# Mutational analysis of a nanobody designed against HxlR

The starting design was a 119-residue nanobody directed at HxlR, a bacterial helix-turn-helix transcriptional activator.

Target sequence: MPTKMPKITPKITKEKREKFENLQCSMEATLAVIGGKYKINILYALCIRTMRYNEIAKFIPKATPKMLSTQLKELESDELITRTLYPVVPPKTEYSLTTLGKSLCPIIEALSHWGDAYFSYLGIENRCEREKNAGDK

Starting nanobody: QVQLVESGGGLVQAGGTLKLSCAASGSISISIKMAWYRQAPGKQRELVASIFASGTTYYADSVKGRFTISKDNAENTLYLRMNSLKPEDTAVYYCKAVFLDSGDRVAYWGQGTQVTVSS

This is the structural model for those sequences.
């Protein structure tokens, strides 16, 4: 892991402790944390930089606002992201990775790399990376 | 809009070393990923090495241990250091970068630089 796990005591509820104690193996723990419908995509976007809500939404155009908001709250509850409100006019809210969230970036980037290779293996165009024509500005 | 310009190619003897550079007109610190591809005559373009936003790197099996991809965000430049070059490495090498542009993920390509490895 390029980033170490935080040494601080996690904030864990009784319900979360019981959930993880009932898992069979470490892969299940990983999926419980990142396995939401859009959670991997949200984290991938934030590996690039801190983003506002609308910037994250553009990364995931198929997510409804309610689903995206729910996924963001769950990631915040799992201490993977931080939401920062700046008291300016109009109000500015940004999302960024915590140290724990950043530790997932190499893993998520490995998944993206494998997916790129899989598209190539299948002979299928990767439509989320639109190519510019020569000379486009 | 981002322009990518490769340099550092040339003719080199087998066993030699070259360092390719790819200068970007936009900030590479916000790129999703950057990569080097190569295309030999009559062959399809193939991935050589990639580097992601967090610094994670990947290499094709044919170059692993010999090539090193890196980037310098302050200089807006992607590098490929190629050691122990073989005639099979002869190809045009292309720089690719993926950015957010007007809300889309957009891939930009450089024009390519020729690398020729003689036996």
């Amino acid at each position: 892991m390029p980033t170490k796990m935080p040494k601080i005591t996690p904030k864990i509820t009784k319900e979360k402790r019981e959930k993880f104690e009932n898992l069979q193996c470490s892969m299940e723990a990983t999926l419980a944390v990142i396995g939401g419908k859009y959670k991997i995509n949200i984290l991938y976007a934030l590996c690039i930089r801190t983003m506002r809500y609308n910037e994250i939404a553009k990364f995931i155009p198929k997510a409804t606002p309610k689903m995206l908001s729910t996924q963001l709250k769950e990631l915040e509850s799992d201490e993977l992201i931080t939401r920062t409100l700046y008291p300016v006019v109009p109000p500015k809210t940004e999302y960024s990775l915590t140290t724990l969230g950043k530790s997932l970036c190499p893993i998520i980037e490995a998944l993206s790399h494998w997916g790129d290779a899989y598209f190539s293996y299948l002979g299928i165009e990767n439509r989320c990376e639109r190519e510019k024509n020569a000379g486009d500005k | 809009q981002v322009q990518l310009v490769e340099s550092g190619g040339g003719l080199v003897q087998a066993g030699g070393t070259l360092k390719l550079s790819c200068a970007a007109s936009g900030s590479i610190s916000i790129s999703i990923k950057m990569a080097w591809y190569r295309q030999a005559p009559g062959k399809q373009r193939e991935l050589v090495a990639s580097i992601f936003a967090s610094g994670t790197t990947y290499y094709a099996d044919s170059v692993k241990g010999r090539f090193t991809i890196s980037k310098d965000n302050a200089e807006n430049t992607l590098y490929l250091r190629m050691n122990s070059l073989k005639p099979e490495d002869t190809a045009v090498y292309y720089c690719k970068a993926v950015f957010l542009d007007s809300g889309d993920r957009v891939a930009y390509w450089g024009q390519g630089t020729q690398v020729t490895v003689s036996s």

All structures and binding outcomes reported here were computed by structure prediction, not measured. Residues are numbered sequentially along each chain, without an antibody numbering scheme.

The binder's CDR2 lay against the target helix carrying E109, A110 and H113. In CDR1, I32 touched target Y44, I48 and F59, while K33 formed salt bridges with target D116 and E129. CDR3 reached target F59 and ran alongside the loop from C128 to K132, pairing with its backbone.

## 1. T56S/G103P

Introduced into the starting design, T56S/G103P produced a predicted loss in binding. Binder S56 kept the hydrogen bond to target E109 but lacked threonine's packing there, and P103 gave up glycine's faint contact with target K58. The salt bridge from binder D101 to target K132 also disappeared. Proline may have constrained CDR3 unfavorably, although the mutations were not tested separately.

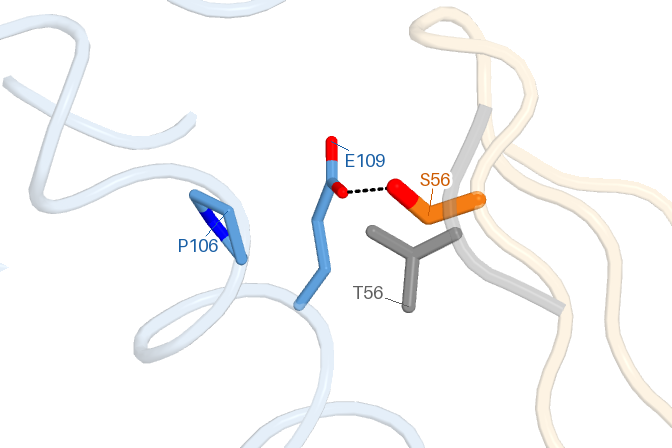
T56S beside target P106 and E109, with the old side chain in gray, the new one in orange and target residues in blue. Only one of the repeated predictions is pictured each time, with dashes for its possible hydrogen bonds; the description keeps to bonds found in a majority of the models.

## 2. G103A

Variant G103A, modelled against the target, showed a gain in affinity. Where glycine had only grazed target K58, the new CDR3 methyl group rested against target E55. Binder framework residues also engaged, Q44 with the backbone of target G123 and L47 with H113 and D116, although some CDR2 hydrogen bonds to E109 were lost. Alanine plausibly added surface and steadied the loop without proline's restrictions. This became the best design so far.

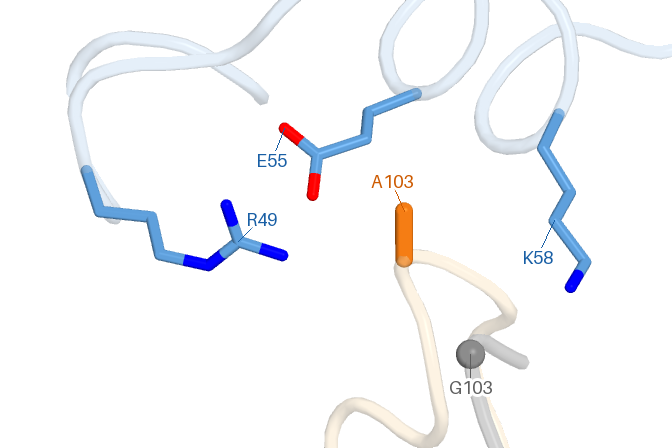
G103A near target R49, E55 and K58, with the old binder laid onto the new pose.

## 3. S54L/V106T

As for S54L/V106T, the binder was predicted to bind far worse. In CDR2, L54 touched target C105 and reached E109 through its backbone, having no hydroxyl to offer. In CDR3, T106 met target K132 as valine had. The binder moved and lost framework contacts with target G123, H113 and D116, perhaps to accommodate the larger leucine.

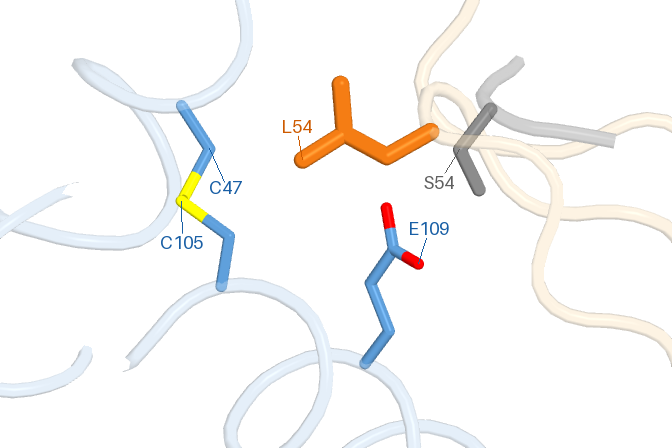
S54L beside target C47, C105 and E109.

## 4. S54P/D104P

S54P/D104P amounted to a large downgrade in predicted binding. Binder S54 had hydrogen-bonded to target E109, and D104 had touched target K58 and formed a salt bridge with R130. Proline can supply neither polar interaction and restricts the backbone. The variant could not be placed reliably, so its contacts could not be interpreted.

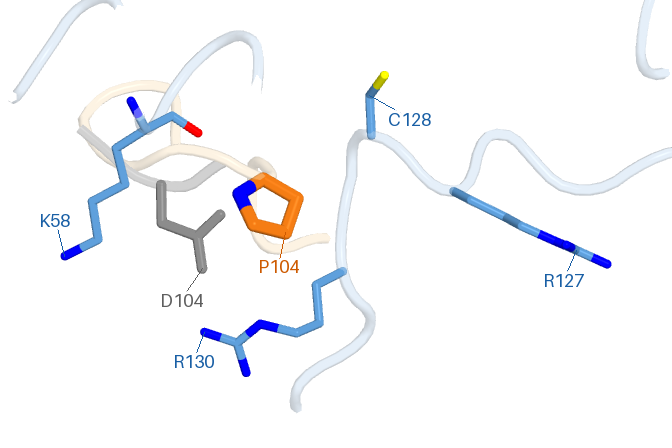
D104P near target K58, R127, C128 and R130, with the variant laid onto the earlier design's pose.

## 5. Y58F/D104R

Under Y58F/D104R, predicted affinity moved upward. Binder F58 retained the ring contacts with target E109, A110 and H113, without tyrosine's hydrogen bond to the A110 backbone. R104 still touched target K58 but replaced the salt bridge to R130 with a potentially repulsive pairing. These local changes did not explain the gain, though new hydrogen bonds from binder K33 to target S112 and binder T56 to target E109 may have contributed. Both mutations were carried forward.

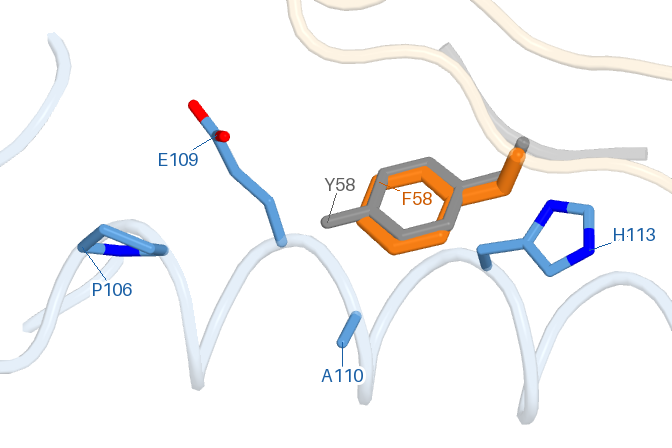
Y58F beside target P106, E109, A110 and H113.

## 6. L100I/R104L

In the best design so far, L100I/R104L produced a large predicted loss in binding. Binder I100 contacted target I48 and F59 just as leucine had, whereas L104 only brushed target K58. Binder A107 lost its contact with target E129 but gained a backbone bond to K132. Isoleucine's branching near the backbone, or leucine in polar surroundings, may have been unfavorable, but the contacts did not account for so large a loss.

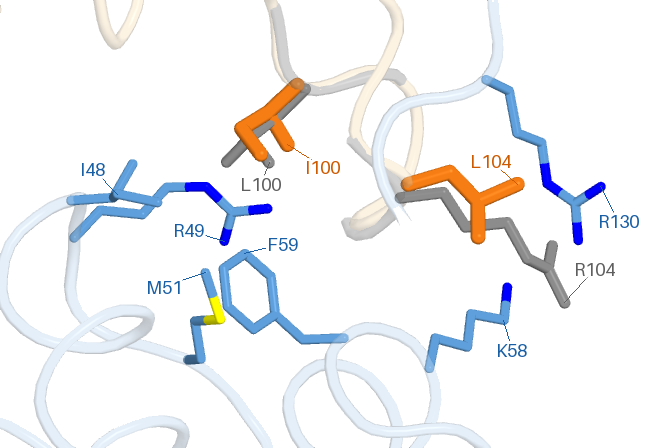
L100I/R104L among target I48, R49, M51, K58, F59 and R130.

## 7. F58I

Variant F58I showed a large loss in modelled affinity. The binder's phenylalanine had covered target E109, A110 and H113, but isoleucine reached only H113. The binder repositioned, and its L47 left target H113 and D116. This single mutation suggested that the helix surface needed a broad, flat ring and that hydrophobicity alone was insufficient.

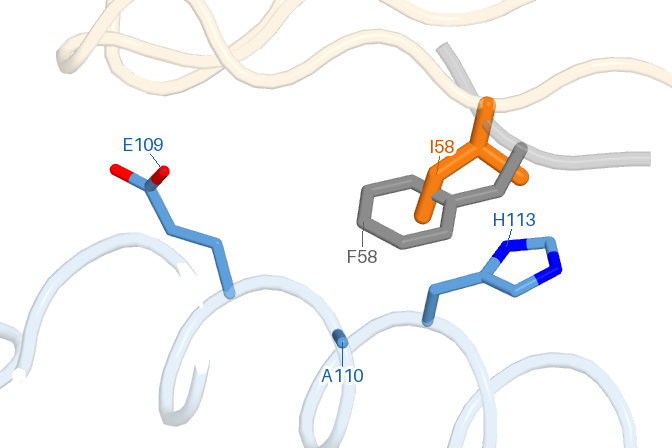
F58I beside target E109, A110 and H113.

## 8. T56S/S102D

With T56S/S102D, the binder was predicted to bind better. Binder S56 preserved the hydrogen bond to target E109. In CDR3, S102 had scarcely reached target K58, whereas D102 lay against it and formed a salt bridge. Binder A107 also gained a backbone bond to target K132. The new charge pair was the likelier cause, though it was not isolated. This variant became the best design so far.

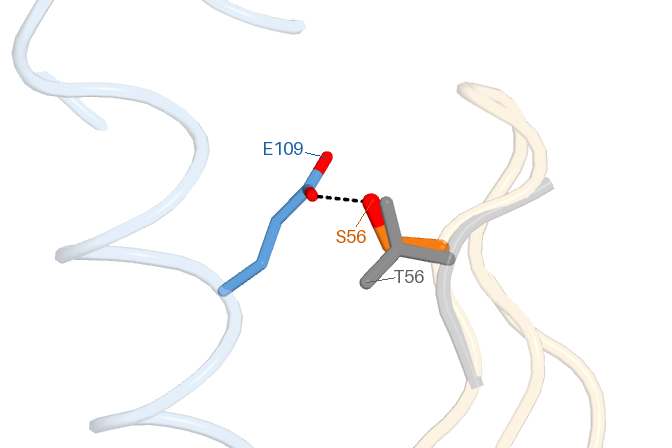
T56S beside target E109.

## 9. F58Y/A103G

The double reversion F58Y/A103G was a downgrade to predicted binding. Binder Y58 contacted target H113 and A117, leaving E109 and A110, and binder S56 switched its hydrogen bond from E109 to H113. G103 gained a backbone bond to target F59 but lost alanine's contacts with E55 and K58. The result agreed with the earlier benefit of alanine, leaving the effect of the tyrosine hydroxyl unresolved.

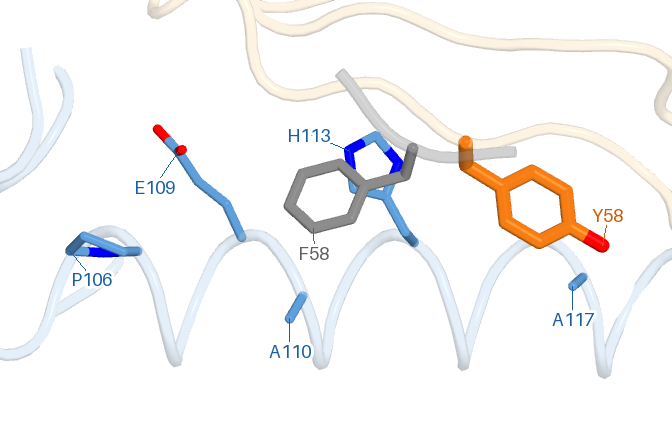
F58Y near target P106, E109, A110, H113 and A117.

## 10. F52K/L100F

Under F52K/L100F, predicted affinity fell sharply. Binder F52 had rested against target Y44, E109 and S112, and L100 against target I48 and F59. No dependable arrangement emerged for the variant. Replacing the CDR2 ring with a flexible charge, crowding the hydrophobic patch with phenylalanine, or both could have been responsible.

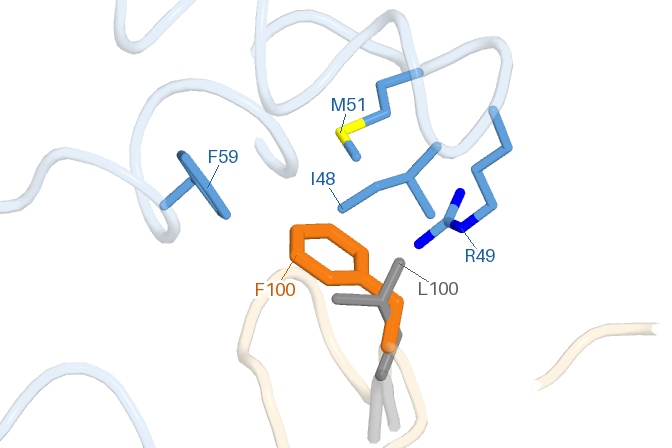
L100F near target I48, R49, M51 and F59.

## 11. D101E/R104P

Introducing D101E/R104P produced a predicted loss in binding. Binder E101, like the aspartate, made only marginal contact with target K132. P104 touched target C128, whereas arginine had lain along K58. Binder D102 also lost its packing against target K58, and L100 its contact with target I48, suggesting that proline had reshaped this part of CDR3.

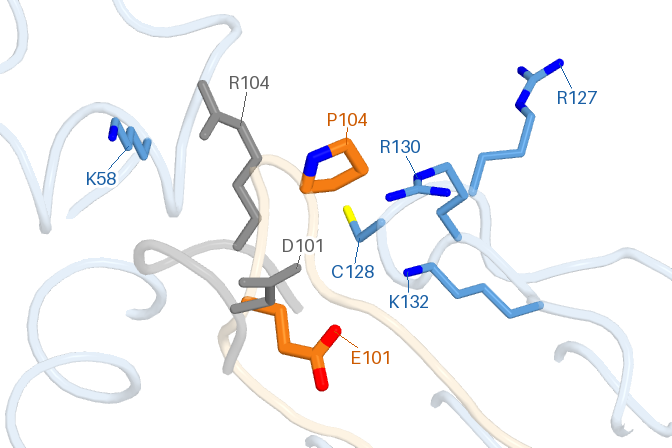
R104P and D101E near target K58, R127, C128, R130 and K132.

## 12. S56K/R105P

Variant S56K/R105P showed a loss in computed affinity. Despite its complementary charge, binder K56 did not pair with target E109 as serine had, and touched target M1 instead. P105 kept contacts with target F59 and E129 and the backbone bond to R130, but lost arginine's contact with C128 and its hydrogen bond to the F59 backbone. Either change could have weakened the interface.

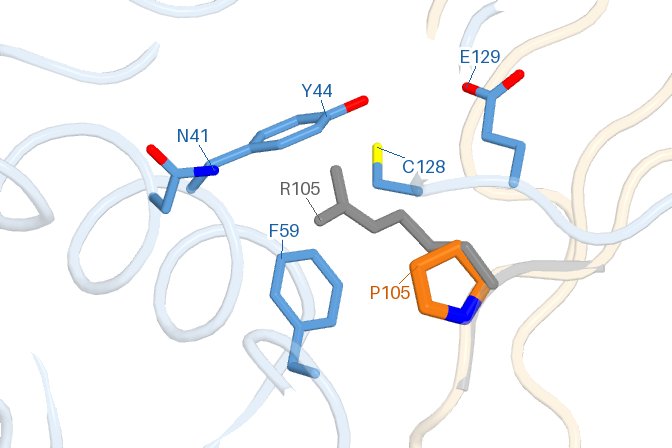
R105P near target N41, Y44, F59, C128 and E129.

## 13. K33D/R105V

As for K33D/R105V, predicted binding ended up far worse. Binder K33 had bonded to target S112, D116 and E129, and R105 had spanned target F59 and the C128–R130 stretch. The variant's placement was too uncertain to analyze. Aspartate would probably be repelled by the acidic pair, while valine lacks arginine's reach and side-chain hydrogen bond donors.

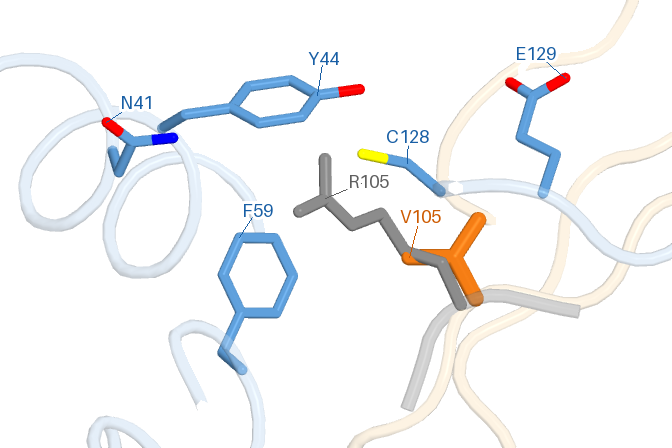
R105V near target N41, Y44, F59, C128 and E129.

## 14. F52H/V98G

F52H/V98G represented a downgrade to predicted binding. Binder H52 stayed against target Y44 and E109 and added a hydrogen bond to Y44, but no longer touched S112. G98 lost valine's contact with target E129, and binder K33 lost its salt bridge to the same residue. Valine may have helped hold that charge pair in place, though histidine could share responsibility.

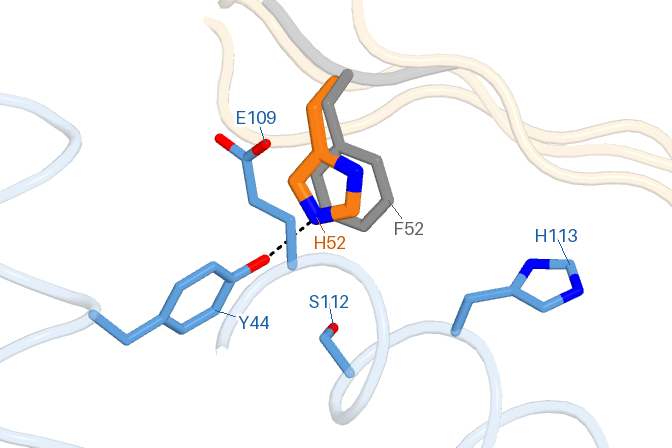
F52H beside target Y44, E109, S112 and H113.

## 15. S31L/R104E

Under S31L/R104E, predicted affinity was essentially unchanged. Binder position 31 made no consistent target contact as serine or leucine. E104 exchanged arginine's contact with the similarly charged target K58 for a salt bridge to R130. Losses elsewhere, including the bond from binder S56 to target E109, may have offset any benefit. The mutations were not kept.

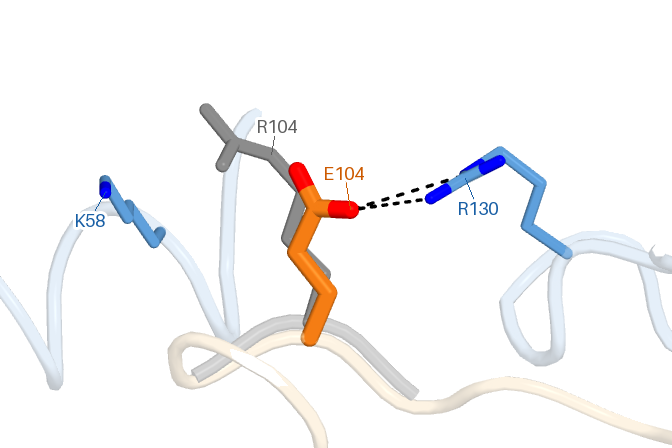
R104E beside target K58 and R130.

## 16. K33P/R104K

Added to the best design so far, K33P/R104K produced a large predicted loss in binding. Binder P33 only skimmed target Y44, forfeiting the hydrogen bond to S112 and the salt bridges to D116 and E129. K104 retained a positive charge but hardly reached target K58. Framework contacts with target G123, H113 and D116 also vanished. Removal of K33 was the more plausible cause, consistent with trial 13.

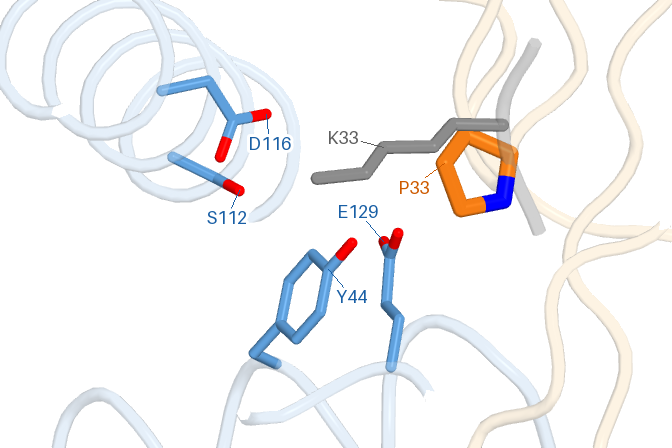
K33P near target Y44, S112, D116 and E129.

## Final design and target preferences

The best design overall came from trial 8 and carried T56S/Y58F/S102D/G103A/D104R. It was predicted to bind far better than the starting nanobody, with a confidently modelled interface.

Final nanobody: QVQLVESGGGLVQAGGTLKLSCAASGSISISIKMAWYRQAPGKQRELVASIFASGSTFYADSVKGRFTISKDNAENTLYLRMNSLKPEDTAVYYCKAVFLDDARRVAYWGQGTQVTVSS

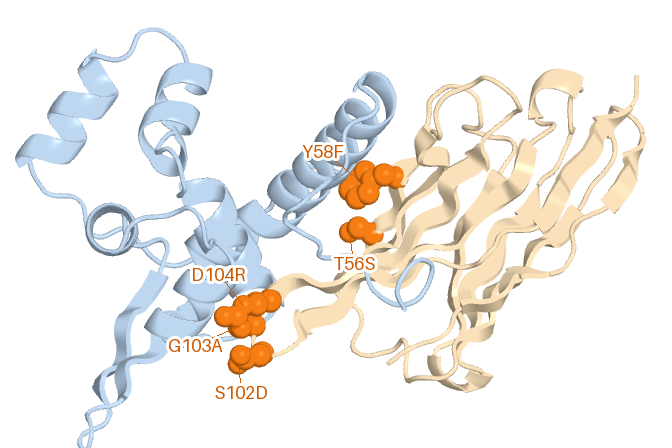
The final complex, with the target in pale blue, the binder in pale orange and side chains that differ from the start as orange spheres.

Along the target's E109–A117 helix, the predictions favor an aromatic ring at binder position 58, the preference most directly tested. They also favor phenylalanine at 52, small hydroxyl side chains at 54 and 56 facing target E109, and lysine at 33 between target D116 and E129. Binder framework L47 adds contact with this helix.

In CDR3, they favor leucine at 100 against target I48 and F59, aspartate at 102 opposite K58, and alanine at 103 against E55. Binder K96, V98, R105 and A107 hold the target loop around E129 through charge pairing, packing and backbone bonds. Position 104 showed no clear charge preference, accommodating arginine or glutamate.

The predictions argue against removing the charge at binder position 33, replacing the ring at 58 with a branched side chain, or putting bulky residues at 54 and 56. Every variant with a new proline in a CDR also fared worse. Because most mutations were tested in pairs, these preferences remain inferences, apart from the directly compared G103A and F58I.